# Mutations in an antibody Fv against a bacterial virulence factor domain-containing protein

The target was a bacterial virulence factor domain-containing protein: MKLTVIKWRDIPTQVMIKKSRREVEKLQLDNRFMEAVDSAATLGDSTDADAYLTDWHNEVTEIADGDLKEPVETKAAELEAAFTDEVLLSYVNNAGYKP

The starting Fv had heavy (HC) and light (LC) chains, each numbered sequentially: VH: EVQLLESGGGLVQPGGSLRLSCAASGFDFSSSAMSWVRQAPGKGLEWVSSIFGFTGSTYYADSVKGRFTISRDNSKNTLYLQMNSLRAEDTAVYYCARHTQKGDDPGGPFAVWGQGTTVTVSS VL: QAVLTQPASLSASPGASASLTCTLRSGLSISYLIVYWYQQKPGSPPQYLLRYNSDSNKQQGSGVPSRFSGSKDASANAGILLISGLQSEDEADYYCMIIGLVPAVFGGGTKLTVL

Predicted structure:
Amino acid sequence: MKLTVIKWRDIPTQVMIKKSRREVEKLQLDNRFMEAVDSAATLGDSTDADAYLTDWHNEVTEIADGDLKEPVETKAAELEAAFTDEVLLSYVNNAGYKP
Amino acid sequence: EVQLLESGGGLVQPGGSLRLSCAASGFDFSSSAMSWVRQAPGKGLEWVSSIFGFTGSTYYADSVKGRFTISRDNSKNTLYLQMNSLRAEDTAVYYCARHTQKGDDPGGPFAVWGQGTTVTVSS
Amino acid sequence: QAVLTQPASLSASPGASASLTCTLRSGLSISYLIVYWYQQKPGSPPQYLLRYNSDSNKQQGSGVPSRFSGSKDASANAGILLISGLQSEDEADYYCMIIGLVPAVFGGGTKLTVL
Repeated sequence: MKLTVIKWRDIPTQVMIKKSRREVEKLQLDNRFMEAVDSAATLGDSTDADAYLTDWHNEVTEIADGDLKEPVETKAAELEAAFTDEVLLSYVNNAGYKP
Repeated sequence: EVQLLESGGGLVQPGGSLRLSCAASGFDFSSSAMSWVRQAPGKGLEWVSSIFGFTGSTYYADSVKGRFTISRDNSKNTLYLQMNSLRAEDTAVYYCARHTQKGDDPGGPFAVWGQGTTVTVSS
Repeated sequence: QAVLTQPASLSASPGASASLTCTLRSGLSISYLIVYWYQQKPGSPPQYLLRYNSDSNKQQGSGVPSRFSGSKDASANAGILLISGLQSEDEADYYCMIIGLVPAVFGGGTKLTVL
């Protein structure tokens, strides 16, 4: 199975597991992550649509086959814990990149 | 070349409603982040609301959440602020402002401001 | 509860320097935050002056004189606007601002008088 973290620059926004075309589980991270993307994009010079869209990317990891929901929820909880408000603000104020 | 022109201010009774408009020109309005910032008489600046061009996301200050709605009409290059359940403390000059866009001169958030429109909430 | 505190007023003589402070009162560190500065003259909207994060990450607004500069005092958890060689036209209200997880937080402003 493929575990995907959807990011803008270094800011995660969504976790997804895809086993097949029809077996997909998704979880959006807390709204503060999209708020961070909006703020970081506004602070930087990536305000036109082409520049903004280019900086979206997927981080893919292979995991063992199994349930879809538990690994998605586990990864999302890990990211929520790692990105405290202070950490997330440090990314925002570094144009969306890890400091 | 970039211009922002606010309108729709006026005198209104508490509990009333107004809709502010901000006509925009000289930039790509549909992809721009836009904001409303207000200033009560003799007071400082207070951010009110923002709308972001890439996501369409809207954000509100706690003082206006649930009462004010920011929106825009890209076909008219116009930003709106619908203000409901108005209170005396909403009395202010309301500015629309534009954030920096790629290719602009160096600037920041709220790089371009309109002249403001005055809202007075009084019995 | 993120609050930017600025002194309400400051006076300085022509040709002197003024140091305007913007103190962040919260659990957050100013070291992570870009500090933005705006000038407002009576009857006019605010105008963008500059932003400061570090000496390698700063920006002057278009047409803003080089005598305006930004810095930080980490021990005070504050941003600083320095205006050197003060001129009478520098008499204005000055606002600091940060971008947090909410789009903007403004300081209360400082009225600078040049006497």

All structures and binding outcomes were predicted from modelled complexes, and none was measured.

## HC p.Phe54Tyr

The first candidate added a hydroxyl to HC Phe54 in CDR-H2, which lay against target residues Ser46 to Ala49 and Tyr52. Once tyrosine was introduced, the predicted interaction remained about the same, and the starting design stayed the current lead. The ring now met target Leu53 instead, suggesting that this surface accommodated an aromatic group in more than one way.

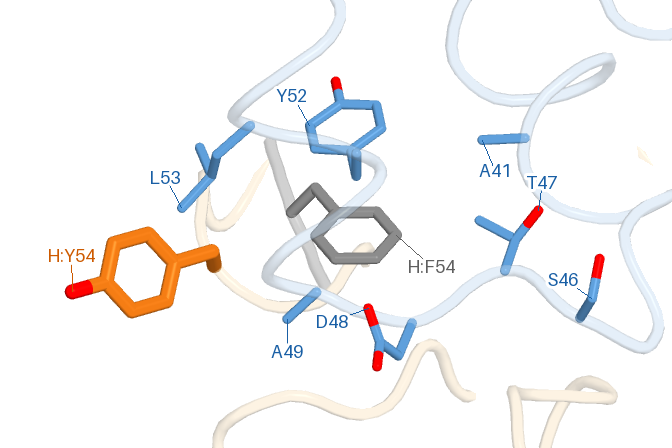
HC p.Phe54Tyr is shown with target Tyr52 and Leu53, the old side chain in gray, the new in orange and target residues in blue. Only one of the repeated predictions is pictured each time, with dashes for its possible hydrogen bonds; the description keeps to bonds found in a majority of the models.

## HC p.Thr100Pro

Proline replaced HC Thr100 in CDR-H3, which grazed target Thr42 and Thr47. The mutation produced tighter predicted binding and was carried forward. Proline only brushed target Thr42, but other contacts rearranged, including a new salt bridge between LC Arg51 and target Asp45, so the benefit was probably indirect.

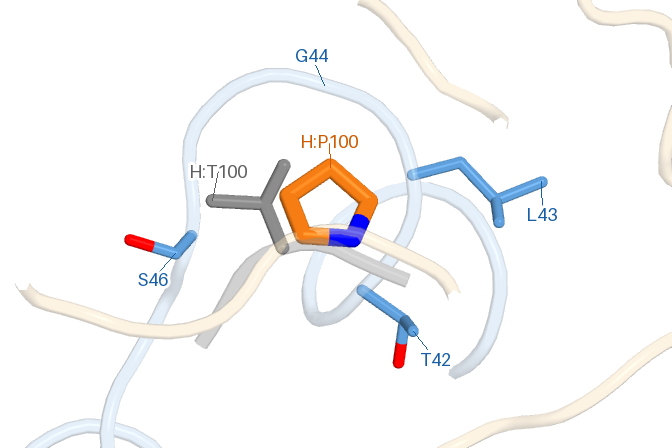
HC p.Thr100Pro is shown with target Thr42 and Leu43.

## HC p.His99Glu and LC p.Tyr32Arg

HC His99 in CDR-H3 contacted target Thr42 and Leu43, while LC Tyr32 in CDR-L1 touched target Ser90 and hydrogen-bonded to Glu86. With glutamate and arginine in their respective places, predicted engagement faded sharply, and the pair was dropped. Glutamate kept only target Thr42, and arginine scarcely reached the target. Lost aromatic packing or added negative charge near an acidic surface could have been responsible.

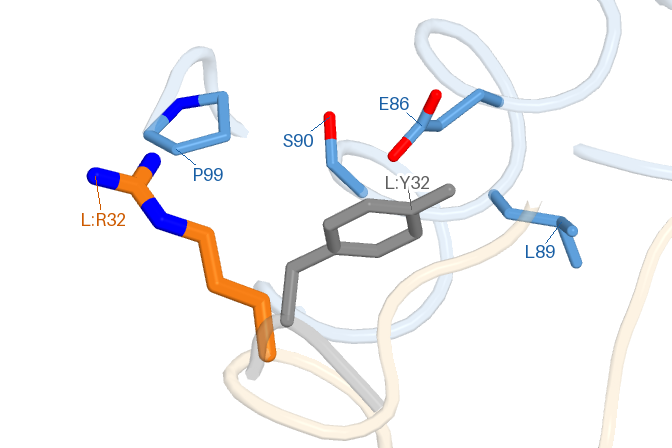
LC p.Tyr32Arg is shown with target Glu86 and Ser90.

## HC p.Pro109Tyr and LC p.Gly100Tyr

Tyrosines replaced HC Pro109 in CDR-H3, which skimmed target Leu43, and LC Gly100 in CDR-L3, which skimmed target Ser39 and Leu89. Introducing both increased predicted affinity, making this candidate the current lead. HC Tyr109 rested on target Leu43, while LC Tyr100 lay against target Asp85 and Leu89 and hydrogen-bonded to the aspartate. The rings plausibly filled unused space, although their contributions could not be separated.

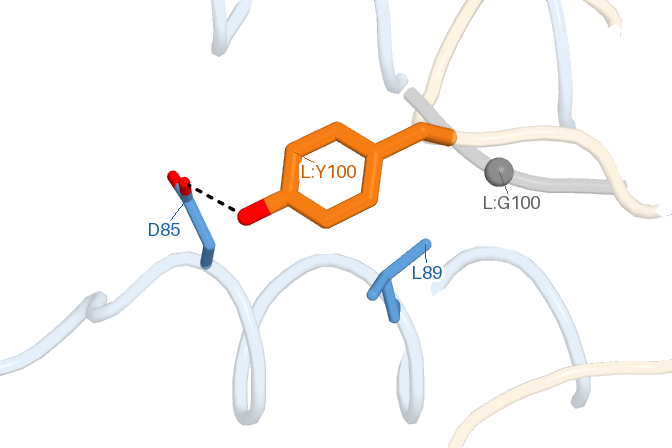
LC p.Gly100Tyr is shown with target Asp85 and Leu89.

## HC p.Lys102Tyr and LC p.Val102His

HC Lys102 in CDR-H3 touched target Ser46 and formed a salt bridge with Asp48, while LC Val102 in CDR-L3 contacted target Glu35. Once tyrosine and histidine were introduced, the predicted interaction weakened greatly, and neither was kept. Tyrosine met target Asp48 without pairing charges, histidine hardly reached Glu35, and the binder shifted position. Either mutation could have unsettled the fit.

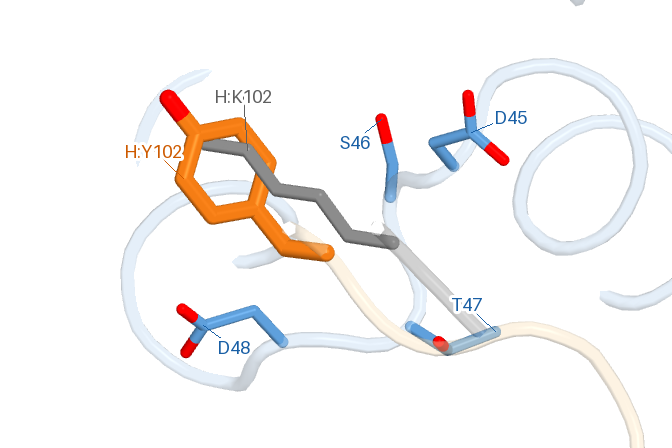
HC p.Lys102Tyr is shown with target Ser46 and Asp48.

## HC p.Phe54Ser and LC p.Tyr100Asn

Serine replaced HC Phe54, which covered target Ala41, Thr47 to Ala49 and Tyr52, and asparagine replaced LC Tyr100, which engaged target Asp85 and Leu89. The pair produced weaker predicted binding and was discarded. Serine retained only target Tyr52, and asparagine lost the hydrogen bond to Asp85. Small polar groups probably covered these surfaces less well than rings.

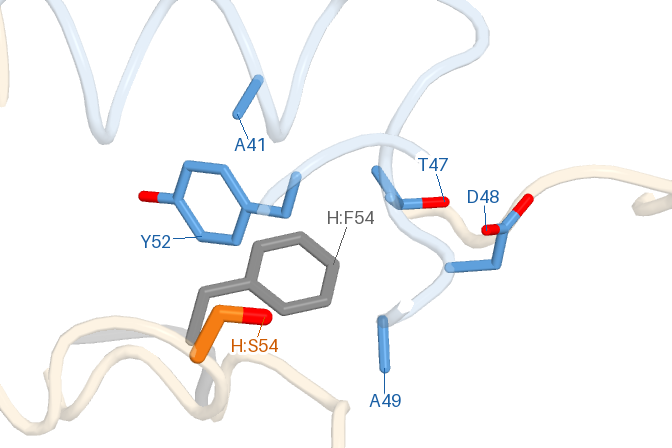
HC p.Phe54Ser is shown with target Ala49 and Tyr52.

## HC p.Tyr59Phe

This mutation removed the hydroxyl of HC Tyr59 in CDR-H2, which lay against target Glu35 and Asp38 and hydrogen-bonded to the latter. The variant's predicted engagement fell steeply, so tyrosine was retained. Phenylalanine still contacted target Glu35 but lost Asp38. Because only an oxygen was removed, the result pointed to the hydrogen bond as an important anchor.

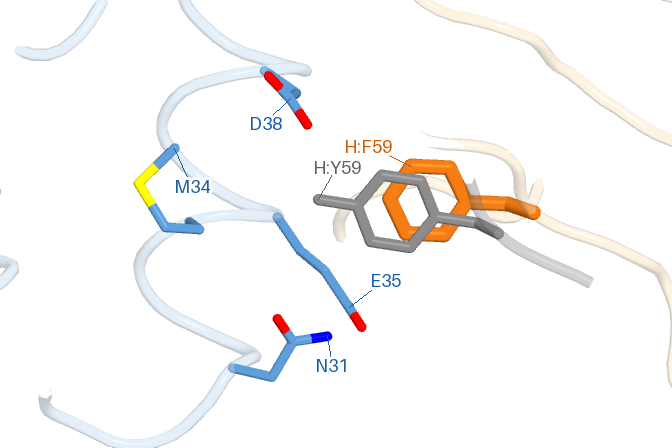
HC p.Tyr59Phe is shown with target Glu35 and Asp38.

## LC p.Leu101Asp

Aspartate replaced LC Leu101 in CDR-L3, which nestled among target Arg32, Glu35, Ala36, Leu88 and Leu89 and made a backbone hydrogen bond with Ser39. Introducing it greatly decreased predicted affinity, and the current lead stood. The complex could not be modelled reliably, leaving the new contacts unknown. A carboxylate was probably ill suited to a partly hydrophobic site bordered by acidic residues.

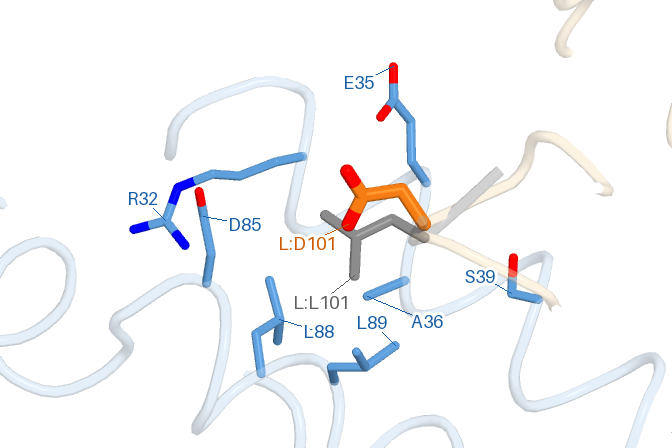
LC p.Leu101Asp is shown with target Ala36, Leu88 and Leu89.

## HC p.Phe52Ile and HC p.Lys102Ser

HC Phe52 in CDR-H2 rested on target Asp38, and HC Lys102 touched target Ser46 and paired with Asp48. Once isoleucine and serine were introduced, the modelled interaction became far weaker, and both were rejected. Isoleucine preserved the contact with target Asp38, whereas serine only grazed Asp45 and Asp48. Losing the long, charged lysine was a plausible cause, but its effect was not isolated.

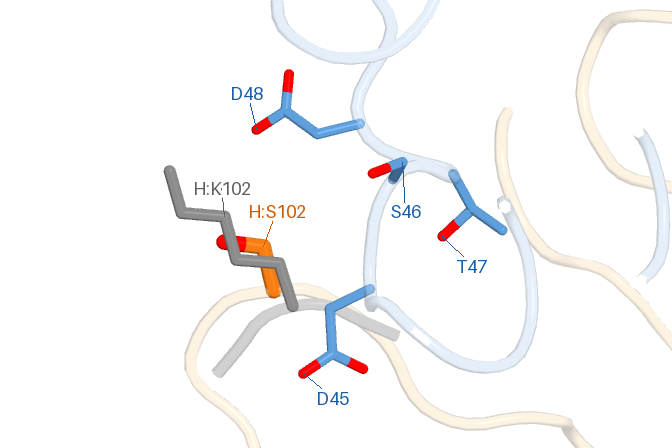
HC p.Lys102Ser is shown with target Asp45 and Asp48.

## HC p.Thr55Ser and HC p.Pro100Ser

Serines replaced HC Thr55 in CDR-H2, which touched and hydrogen-bonded to target Asp38, and HC Pro100, which brushed target Thr42. Together they produced tighter predicted binding and gave the new current lead. HC Ser55 kept the hydrogen bond without the packing, and HC Ser100 remained a marginal contact. The contacts did not explain the gain, but proline's rigidity appeared dispensable.

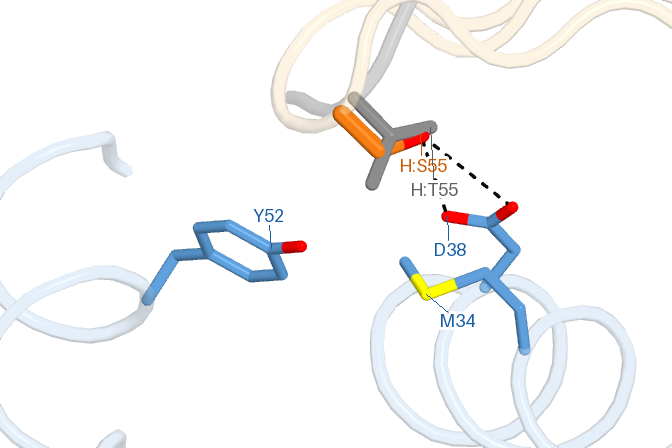
HC p.Thr55Ser is shown with target Met34, Asp38 and Tyr52.

## LC p.Ile34Leu and LC p.Leu101Pro

LC Ile34 in CDR-L1, which touched target Asn93, became leucine, and LC Leu101, seated between the target helices bearing Ala36 and Leu89, became proline. This variant's predicted engagement dropped sharply, and it was set aside. LC Leu34 gained contact with target Leu43 and a backbone hydrogen bond with Asn93, but proline kept only the backbone bond with Ser39. The lost packing at LC position 101 probably outweighed those gains.

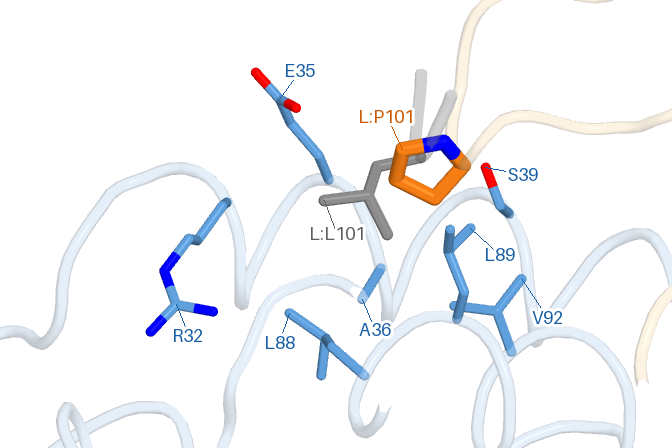
LC p.Leu101Pro is shown with target Ala36, Ser39 and Leu89.

## LC p.Tyr36Ser

Serine replaced LC Tyr36 in CDR-L1, which only lightly touched target Leu43. Introducing it greatly reduced predicted affinity, so tyrosine stayed. Serine made no lasting target contact, HC Phe54 lost target Asp48 and Ala49, and HC Lys102 lost its salt bridge. These changes in the other chain suggested that the ring helped position the binding loops.

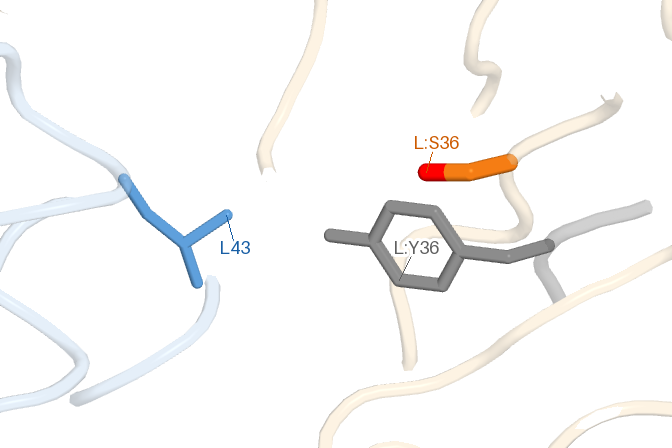
LC p.Tyr36Ser is shown with target Leu43.

## LC p.Tyr32Trp and LC p.Val102Thr

LC Tyr32 lay against target Glu86 and Leu89, with a backbone hydrogen bond to Asn93, while LC Val102 met target Glu35. Once tryptophan and threonine were introduced, the predicted interaction weakened greatly, and neither was adopted. Tryptophan exchanged target Leu89 for Ser90, and threonine added a hydrogen bond to Glu35. However, LC Tyr100 and LC Leu101 each lost a contact, so a disturbed CDR-L3 may have cost more than the new bond supplied.

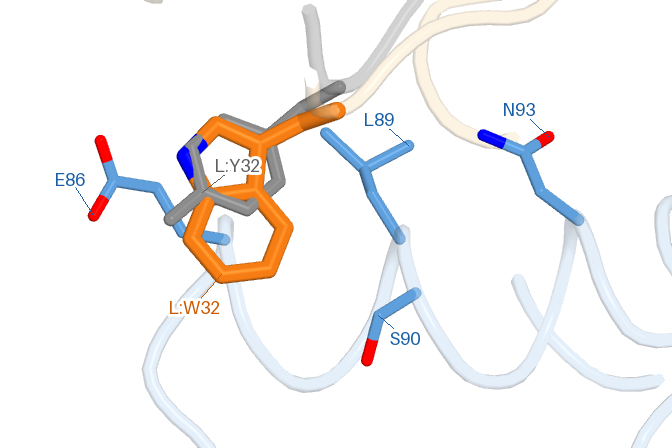
LC p.Tyr32Trp is shown with target Glu86, Leu89 and Ser90.

## HC p.His99Asn

Asparagine replaced HC His99, which rested on target Thr42. The mutation produced essentially unaltered predicted binding, and the current lead was retained. Asparagine only grazed target Thr42, which HC Phe52 now contacted, perhaps in compensation. The salt bridge between HC Lys102 and target Asp48 also disappeared, suggesting that it was not essential in itself.

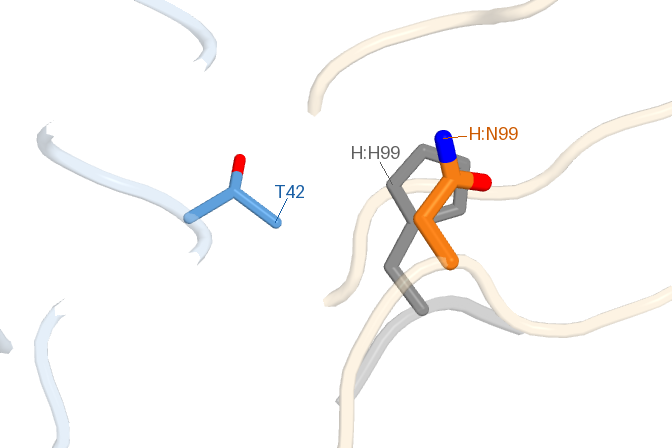
HC p.His99Asn is shown with target Thr42.

## HC p.Gln101Asn and LC p.Tyr32Arg

HC Gln101 in CDR-H3, which had no stable target contact, became asparagine, and LC Tyr32, which engaged target Glu86, Leu89 and Asn93, became arginine. The variant's predicted engagement faded, and it was not carried forward. Asparagine brushed target Thr42, while arginine kept Glu86 and Asn93 but lost Leu89. A flexible, charged side chain may have suited that leucine less well than tyrosine did, though either mutation could have contributed.

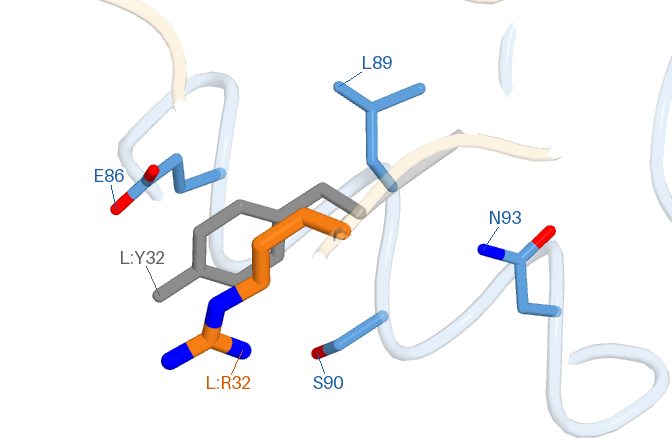
LC p.Tyr32Arg is shown with target Glu86, Leu89 and Asn93.

## HC p.Ser31Thr

Threonine replaced HC Ser31 in CDR-H1, which made no persistent contact with the target. Introducing it left predicted affinity about unchanged, and serine was kept. Threonine just reached target Ala49, so the added methyl group was probably too peripheral to matter.

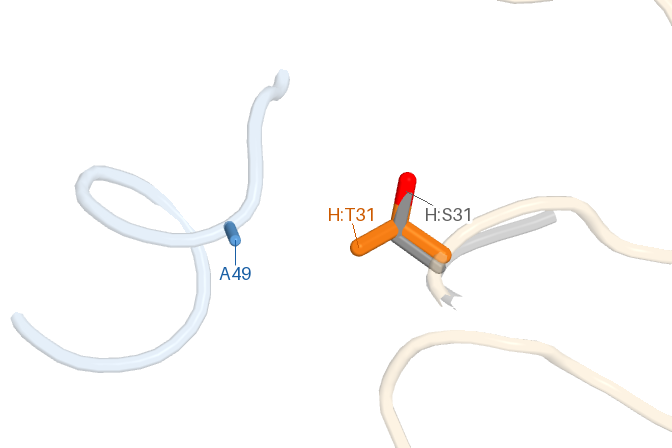
HC p.Ser31Thr is shown with target Ala49.

## The resulting design and what the predictions favored

The best design carried HC p.Thr55Ser, HC p.Thr100Ser, HC p.Pro109Tyr and LC p.Gly100Tyr. It was predicted to bind far better than the starting Fv, and its interface was modelled with confidence.

Its sequence was: VH: EVQLLESGGGLVQPGGSLRLSCAASGFDFSSSAMSWVRQAPGKGLEWVSSIFGFSGSTYYADSVKGRFTISRDNSKNTLYLQMNSLRAEDTAVYYCARHSQKGDDPGGYFAVWGQGTTVTVSS VL: QAVLTQPASLSASPGASASLTCTLRSGLSISYLIVYWYQQKPGSPPQYLLRYNSDSNKQQGSGVPSRFSGSKDASANAGILLISGLQSEDEADYYCMIIYLVPAVFGGGTKLTVL

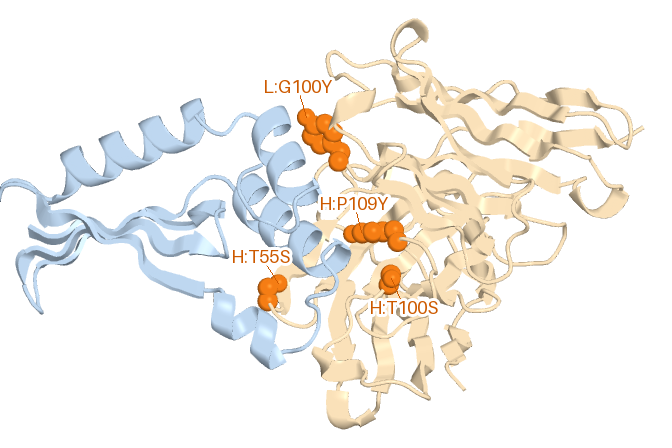
The final complex is shown with the target in pale blue, the binder in pale orange and side chains that differ from the start as orange spheres.

On the heavy chain, the predictions favored hydroxyl donors around target Asp38, supplied by HC Ser55, HC Ser57 and HC Tyr59, with the clearest evidence for the tyrosine. They also appeared to favor an aromatic ring at HC position 54, near target Tyr52, and lysine at HC position 102, near target Asp48. HC positions 31 and 99 tolerated mild, uncharged substitutions.

On the light chain, the predictions favored hydrophobic LC Leu101 between the target helices and LC Tyr36 as a likely support for the loops. The better candidates also had LC Val102 against target Glu35, LC Tyr32 against target Glu86 and Leu89, LC Tyr100 on target Asp85 and, from the other chain, HC Tyr109 on target Leu43. These four positions, like HC Lys102, were tested only in paired mutations.

The models argued against removing the HC Tyr59 hydroxyl, adding negative charge against this acidic surface, shrinking aromatic residues to small polar ones, or placing aspartate or proline at LC position 101.